Shaping a nanobody's interface with a DUF371 domain-containing protein

The starting design is a nanobody modelled against a helical patch and neighbouring loops of a DUF371 domain-containing protein. All structures and binding outcomes here are computed, not measured.

Target sequence: MNFKIKAKGHKNVLSLHKSTFEITKDKDLSLSGDCIIGLDIDKCMLDFPKEFKEKLANDETIVTVKLKSPNAYDEIVGYGHHDLTLDHPTDIVCRKSDFICSRTLMIKSDKAAIDLNRDLIEDLANGESLDVEIILS

Starting nanobody: ELQLVESGGGLVQAGGSLTVSCAASGRPIPTFFMGWSRQAPGKERELVAVIKRNGSTSYADTVKGRFTISRDNAKNTLYLQMNSLKPEDTAMYYCAAAVLRGPAYFYWGQGTQVTVSG

In silico complex, binder last:
């Protein structure tokens, strides 16, 4: 079961946050938003099919996030959780911790923004496209 | 290994100007960006200025129009020109480099203190 999102980079993508990474519908980014790697997303949590949300809101679900730019790739693995609300209208956040709020897609991620492939981040910092695929298993 | 050494900090009056420098040495490593962060007592470290490999620059809103980052590749030196200084600019200023490959992802210097009085 998968879900695909298209995003755009931005000149201020730094991807230096130690505990999270984020994609968002917002179109602008300051240097203080160091967790945000993709902007202007075409789909958000409100666009998840019912069965996708039900699978994701389960403690046993493994979540794989694949990131692809024109010149690079990365893959991040984490877990679903029964308390995920999956109803945020703009933001999707992956977390190394087990903290859950309305923006949380997955917890116990093996990578945060600082850990992502820097060739990927360089593409995004040049404003290139980002393809996001969320895979549930 | 890349080493970063900051200099040029000191005491300056509010409204004054100061330039801090960062000398980079060691084996050349492809960098994603270089930049300046600052940390005031009791606050988290804040990235205030960035210069990317292609020369483009970005600034935190708190310093836009007052601070200018520049690089001299021949001297392997990064600069931060700080104008119209305010007491809230008082901080330890750290040079930073994010690298594109290898096990190290981020290099920091030891910092140089900037104190703005008045």

Numbering is sequential along each chain, with no antibody scheme. On the helical patch, the binder's F32 rests against target I121, E122 and A125, its R53 forms a salt bridge with target E122, and its L100 and Y105 meet target R118 and I114, respectively. Among the loops, binder F33 covers target L14 and L16, and binder F106 also touches L16. Binder K52 hydrogen bonds to the backbone of target K11 and A125. Binder V50 and S58 lie against target L31, with S58 also hydrogen bonding to target N12.

Each variant adds mutations to the incumbent, the best binder design so far.

Problem: Would the F32R/A104G variant be a stronger or a weaker candidate for binding?

Solution: Weaker, by prediction. In CDR1, a charged chain replaces the ring lying against target I121, E122 and A125, while A104 in CDR3 has no steady contact to lose. The variant cannot be placed reliably, and neither mutation can be blamed alone.

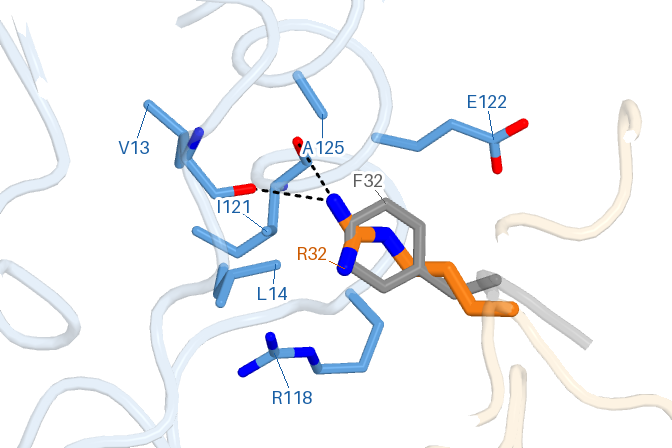
F32R beside target I121, E122 and A125, with the old side chain gray, the new one orange and target residues blue. Only one of the repeated predictions is pictured each time, with dashes for its possible hydrogen bonds; only those that persist from model to model count as bonds in the text.

Problem: Were the binder to carry F32K/F33W, how would it fare against the incumbent?

Solution: Far worse in the model, with no dependable binding position. Both CDR1 rings change together, plausibly disturbing the nonpolar cover over target L14, L16 and I121, although their separate effects are hidden.

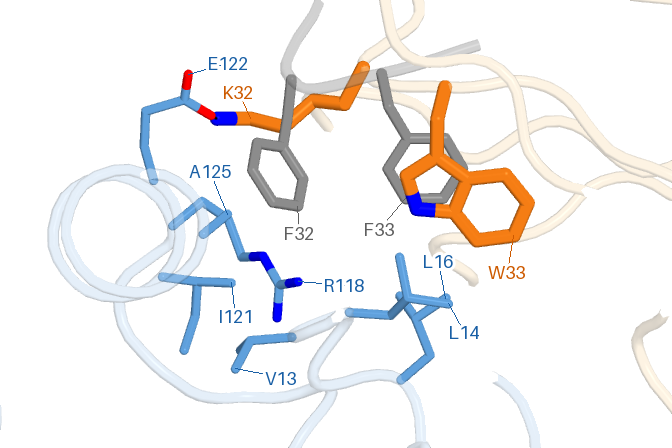
F32K/F33W with target L14, L16, I121, E122 and A125.

Problem: If we introduce S58E, does binding go down?

Solution: Yes, predicted binding drops, and the pose becomes uncertain. The small CDR2 serine hydrogen bonds to target N12 beside L31, where a longer, charged glutamate probably fits poorly.

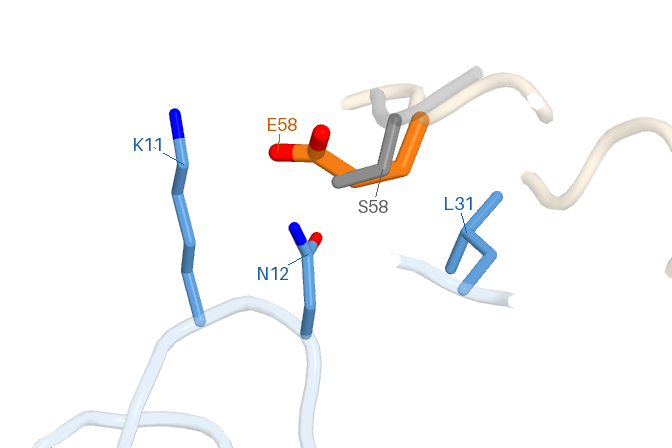
S58E with target K11, N12 and L31.

Problem: Could R53H cost the binder some of its grip?

Solution: Yes, the modelled grip loosens, and no clear pose emerges. Histidine is shorter than arginine and mostly neutral, so it is unlikely to preserve the salt bridge from CDR2 to target E122.

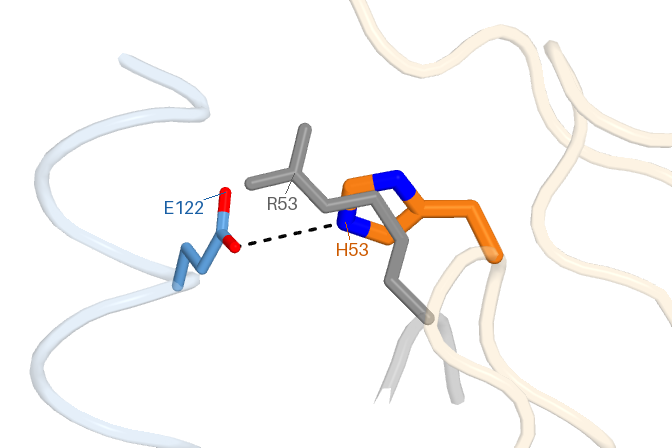
R53H with target E122.

Problem: Is K52N positive, negative or null for affinity?

Solution: Negative, the prediction suggests. The CDR2 lysine links the backbone of target K11, in a loop, with that of A125, in a helix. Asparagine may lack the reach to do so, though the variant's geometry is too uncertain to tell.

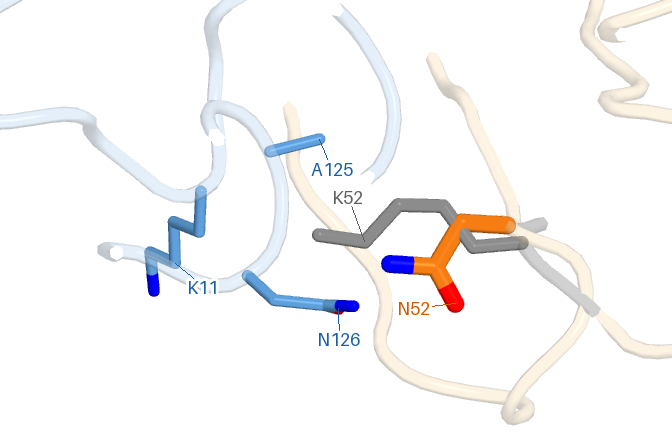
K52N with target K11, A125 and N126.

Problem: After R53L/S58G, does the binder bind more or less avidly?

Solution: Less avidly, as computed, and without a settled pose. Leucine cannot form the salt bridge to target E122, and glycine has no hydroxyl for target N12. Either loss in CDR2 could account for the result.

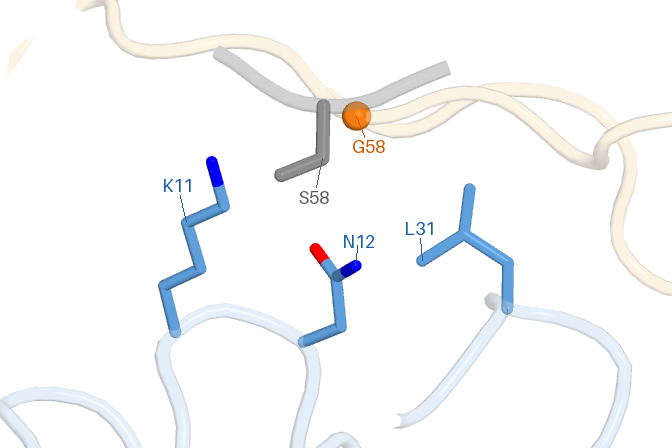
S58G with target K11, N12 and L31.

Problem: Would F33R/K52D make a stronger or a weaker candidate?

Solution: Much weaker, by prediction, with no reliable placement. Arginine puts charge where a ring covers target L14 and L16, and aspartate cannot donate lysine's hydrogen bonds to the target backbone. Both are plausible costs. The starting design remains the incumbent.

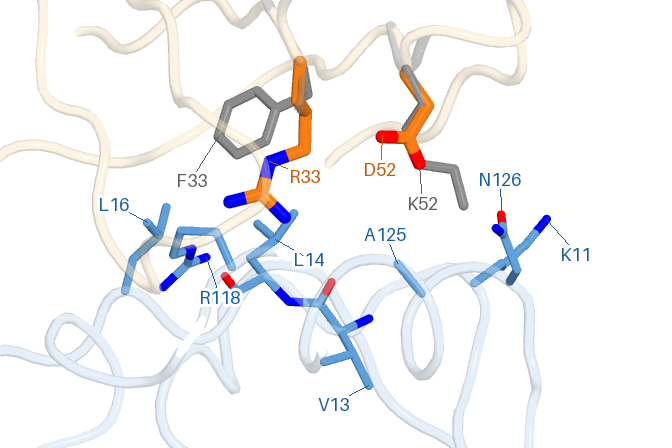
F33R/K52D laid onto the earlier design's pose, with target K11, L14, L16 and A125.

Problem: Were the binder to carry L100M, how would it fare?

Solution: Better, according to the model. Leucine at this CDR3 position touches target R118, whereas methionine reaches both R118 and E122, and binder R53 now also nestles against E122. The flexible, unbranched chain seems to follow the helix surface more closely. L100M is carried forward.

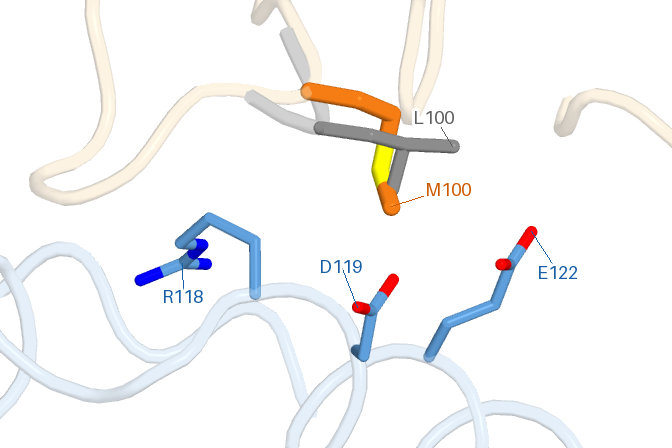
L100M with target R118, D119 and E122.

Problem: If we now introduce F32Y, does binding go down?

Solution: Yes, predicted binding falls sharply, and the pose is unresolved. In the incumbent, F32 sits among target L14, I121, E122 and A125. Tyrosine adds only a hydroxyl, which suggests that this site lacks either the room or a hydrogen-bond partner for it.

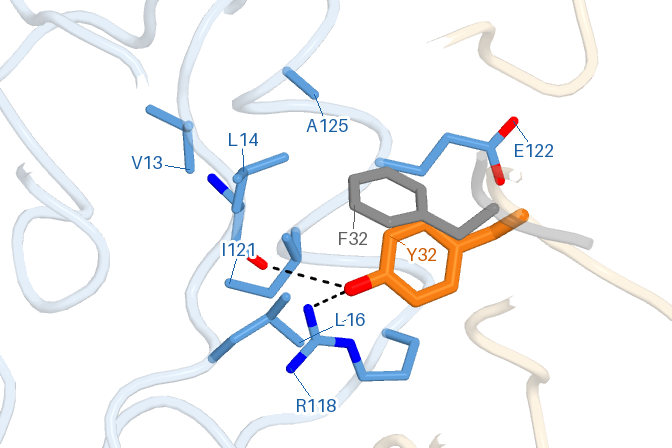
F32Y with target L14, I121, E122 and A125.

Problem: Could R53E loosen the binder's grip?

Solution: Yes, the computed grip loosens greatly, leaving no trustworthy pose. Binder R53 lies against target E122 and pairs with its charge, so glutamate would presumably turn attraction into repulsion. This agrees with the histidine result in pointing to the value of the salt bridge.

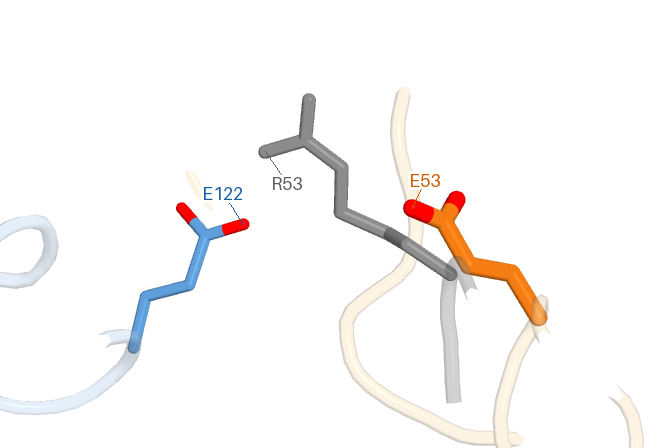
R53E with target E122.

Problem: Does F33W/V99S rate as positive, negative or null for affinity?

Solution: Positive, by prediction, and both mutations join the incumbent. Where F33 covers target L14 and L16, W33 keeps L14, leaves L16, and extends to E122 and A125, hydrogen bonding to E122. In CDR3, V99 has no steady contact, and S99 only grazes target R118. Meanwhile, binder F106 gains target I114, and binder F32 gives up target L14, I121 and E122.

Tryptophan's broad ring and NH donor offer a likely explanation, but no variant separates it from V99S. Its earlier appearance alongside F32K, in a much poorer variant, shows why a mutation cannot be judged from one pairing.

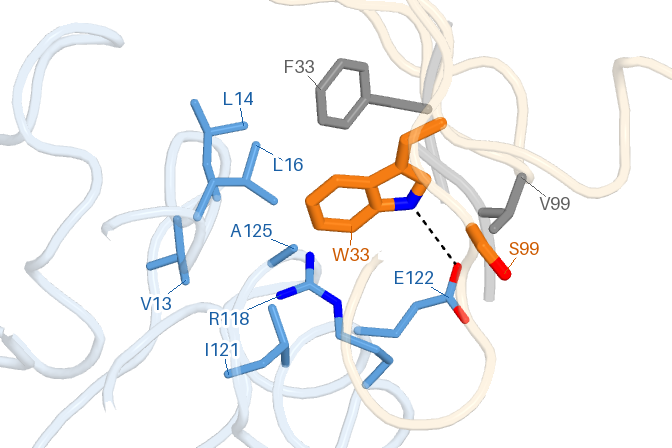
F33W/V99S with target L14, L16, R118, E122 and A125.

Problem: After M100D, does the binder bind more or less avidly?

Solution: Far less avidly in the model, which finds no convincing pose. Methionine lies along target R118 and E122. Aspartate might seem a partner for the arginine, but it probably sacrifices nonpolar contact while bringing negative charge close to E122.

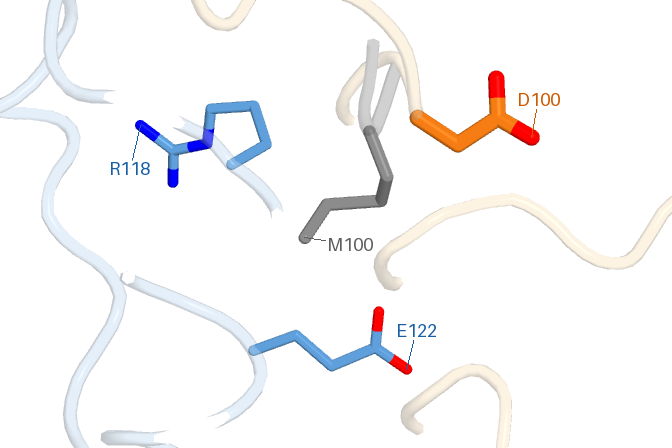
M100D with target R118 and E122.

Problem: Would G102N give a stronger or a weaker candidate?

Solution: Weaker, as computed. The CDR3 glycine just brushes target L116 and R118, whereas asparagine rests on target N117 and hydrogen bonds to the backbone of R118. These added contacts do not explain the decline.

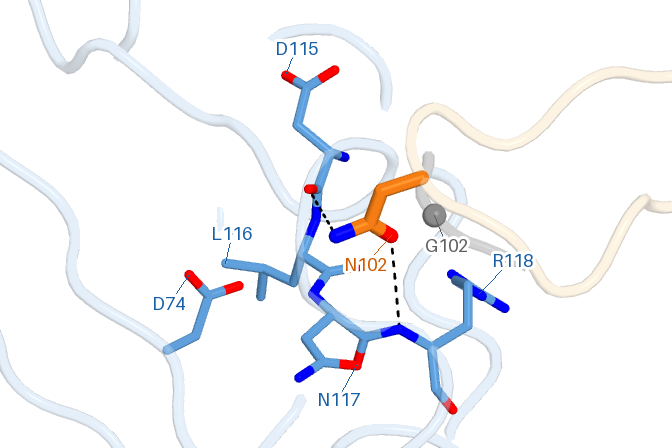
G102N with target L116, N117 and R118.

Problem: Were the binder to carry Y59F, how would it compare with the incumbent?

Solution: About on par, by prediction. Either ring at this CDR2 position only skims target L31, so the hydroxyl appears to matter little. Binder F106 loses contact with target I114 at no evident cost. The incumbent keeps Y59.

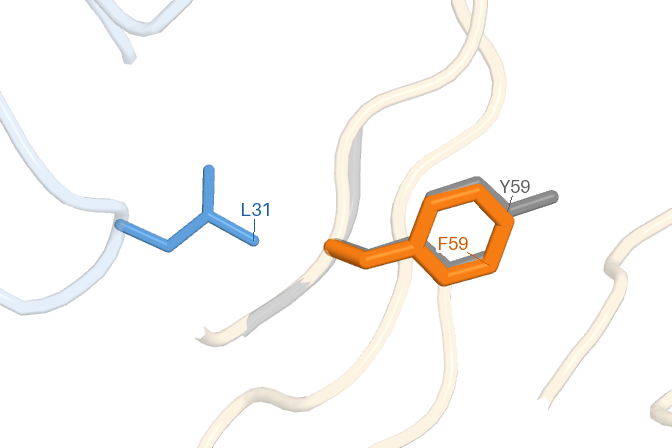
Y59F with target L31.

Problem: If we introduce S58L, does binding go down?

Solution: Yes, modelled binding drops steeply. Leucine touches target K11, N12 and L31 but forfeits serine's hydrogen bond to N12. Farther away, binder W33 and M100 both lose their packing against target E122, so the extra bulk may shift the binder. Together with S58E, this suggests a site suited to a small polar side chain.

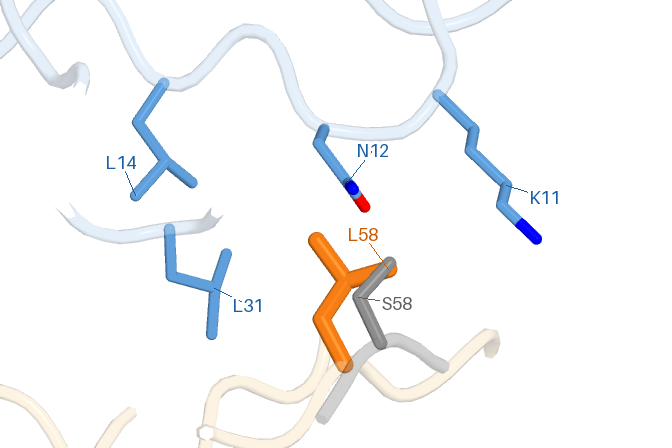
S58L with target K11, N12, L14 and L31.

Problem: Could W33I cost the binder some of its grip?

Solution: Yes, a great deal of its predicted grip, along with a well-defined pose. Isoleucine cannot hydrogen bond to target E122 and probably cannot span target L14 to A125 as tryptophan does. Being hydrophobic seems insufficient here without a flat ring.

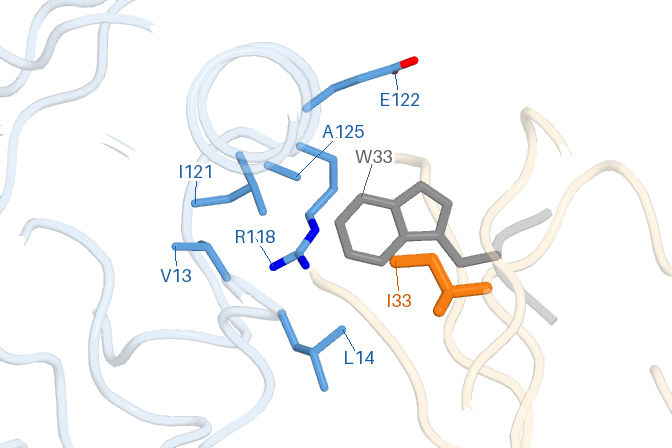
W33I with target L14, E122 and A125.

Problem: Is A104V/F106R positive, negative or null for affinity?

Solution: Strongly negative in the model, with the binder's position left in doubt. In CDR3, A104 touches target R118 and shares a backbone hydrogen bond with target I114, while F106 covers target L16 and I114. Valine could crowd that backbone pairing, and arginine would put charge on a nonpolar patch, but their effects cannot be separated.

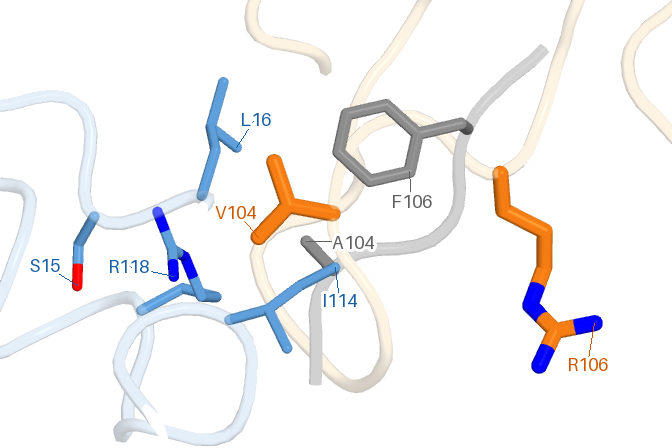
A104V/F106R with target L16, I114 and R118.

Problem: After A98L, does the binder bind more or less avidly?

Solution: More avidly, by prediction. Alanine at this CDR3 position makes no steady contact, whereas leucine reaches target L16, plausibly restoring cover that binder F33 once supplied. The gain comes even though binder A104 and F106 lose their packing against target R118 and I114, respectively. A98L is carried forward.

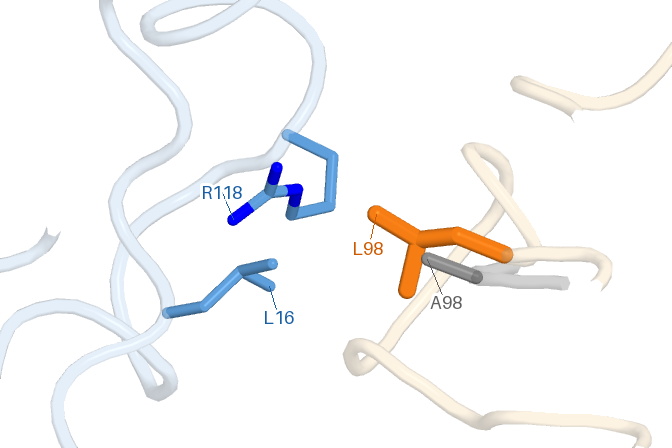
A98L with target L16 and R118.

The best design overall carries F33W/A98L/V99S/L100M. It is predicted to be far better than the starting design, and its interface is modelled with confidence.

Final nanobody: ELQLVESGGGLVQAGGSLTVSCAASGRPIPTFWMGWSRQAPGKERELVAVIKRNGSTSYADTVKGRFTISRDNAKNTLYLQMNSLKPEDTAMYYCAALSMRGPAYFYWGQGTQVTVSG

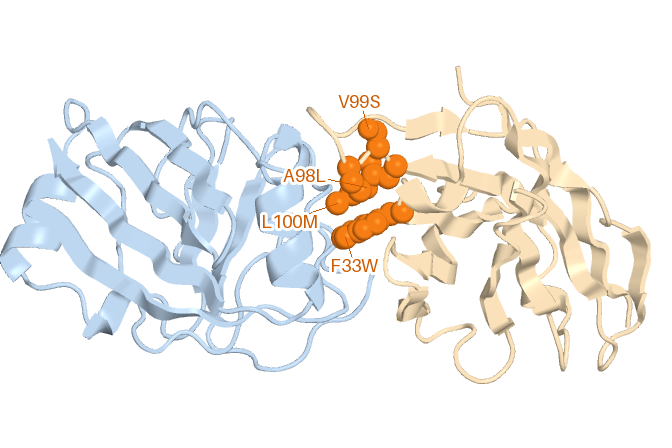
The whole final complex, with the target pale blue, the binder pale orange and the side chains that differ from the start as orange spheres.

On the target's helical patch, the predictions favor a binder that surrounds E122. Arginine at binder position 53 supplies the salt bridge, tryptophan at 33 offers a broad ring and a hydrogen bond, and methionine at 100 lies along target R118 and E122. The tryptophan's benefit is seen only together with serine at 99.

On the target's loops, they favor nonpolar cover, with binder W33 over L14, binder L98 and F106 over L16, and the binder's framework L47 against L31. Polar groups in CDR2 complete the interface: a long lysine at 52 for the backbone of target K11 and A125, a small serine at 58 for target N12, and an asparagine at 54, never varied here, for target N126.

The predictions disfavor acidic residues at binder positions 53 and 100, a shorter chain at 52, larger ones at 58, isoleucine at 33 and asparagine at 102. Variants that put positive charge in place of the rings at 32, 33 or 106 also fare poorly, though each carries another mutation. Phenylalanine remains the best-supported choice at 32, even as its contacts recede in later designs.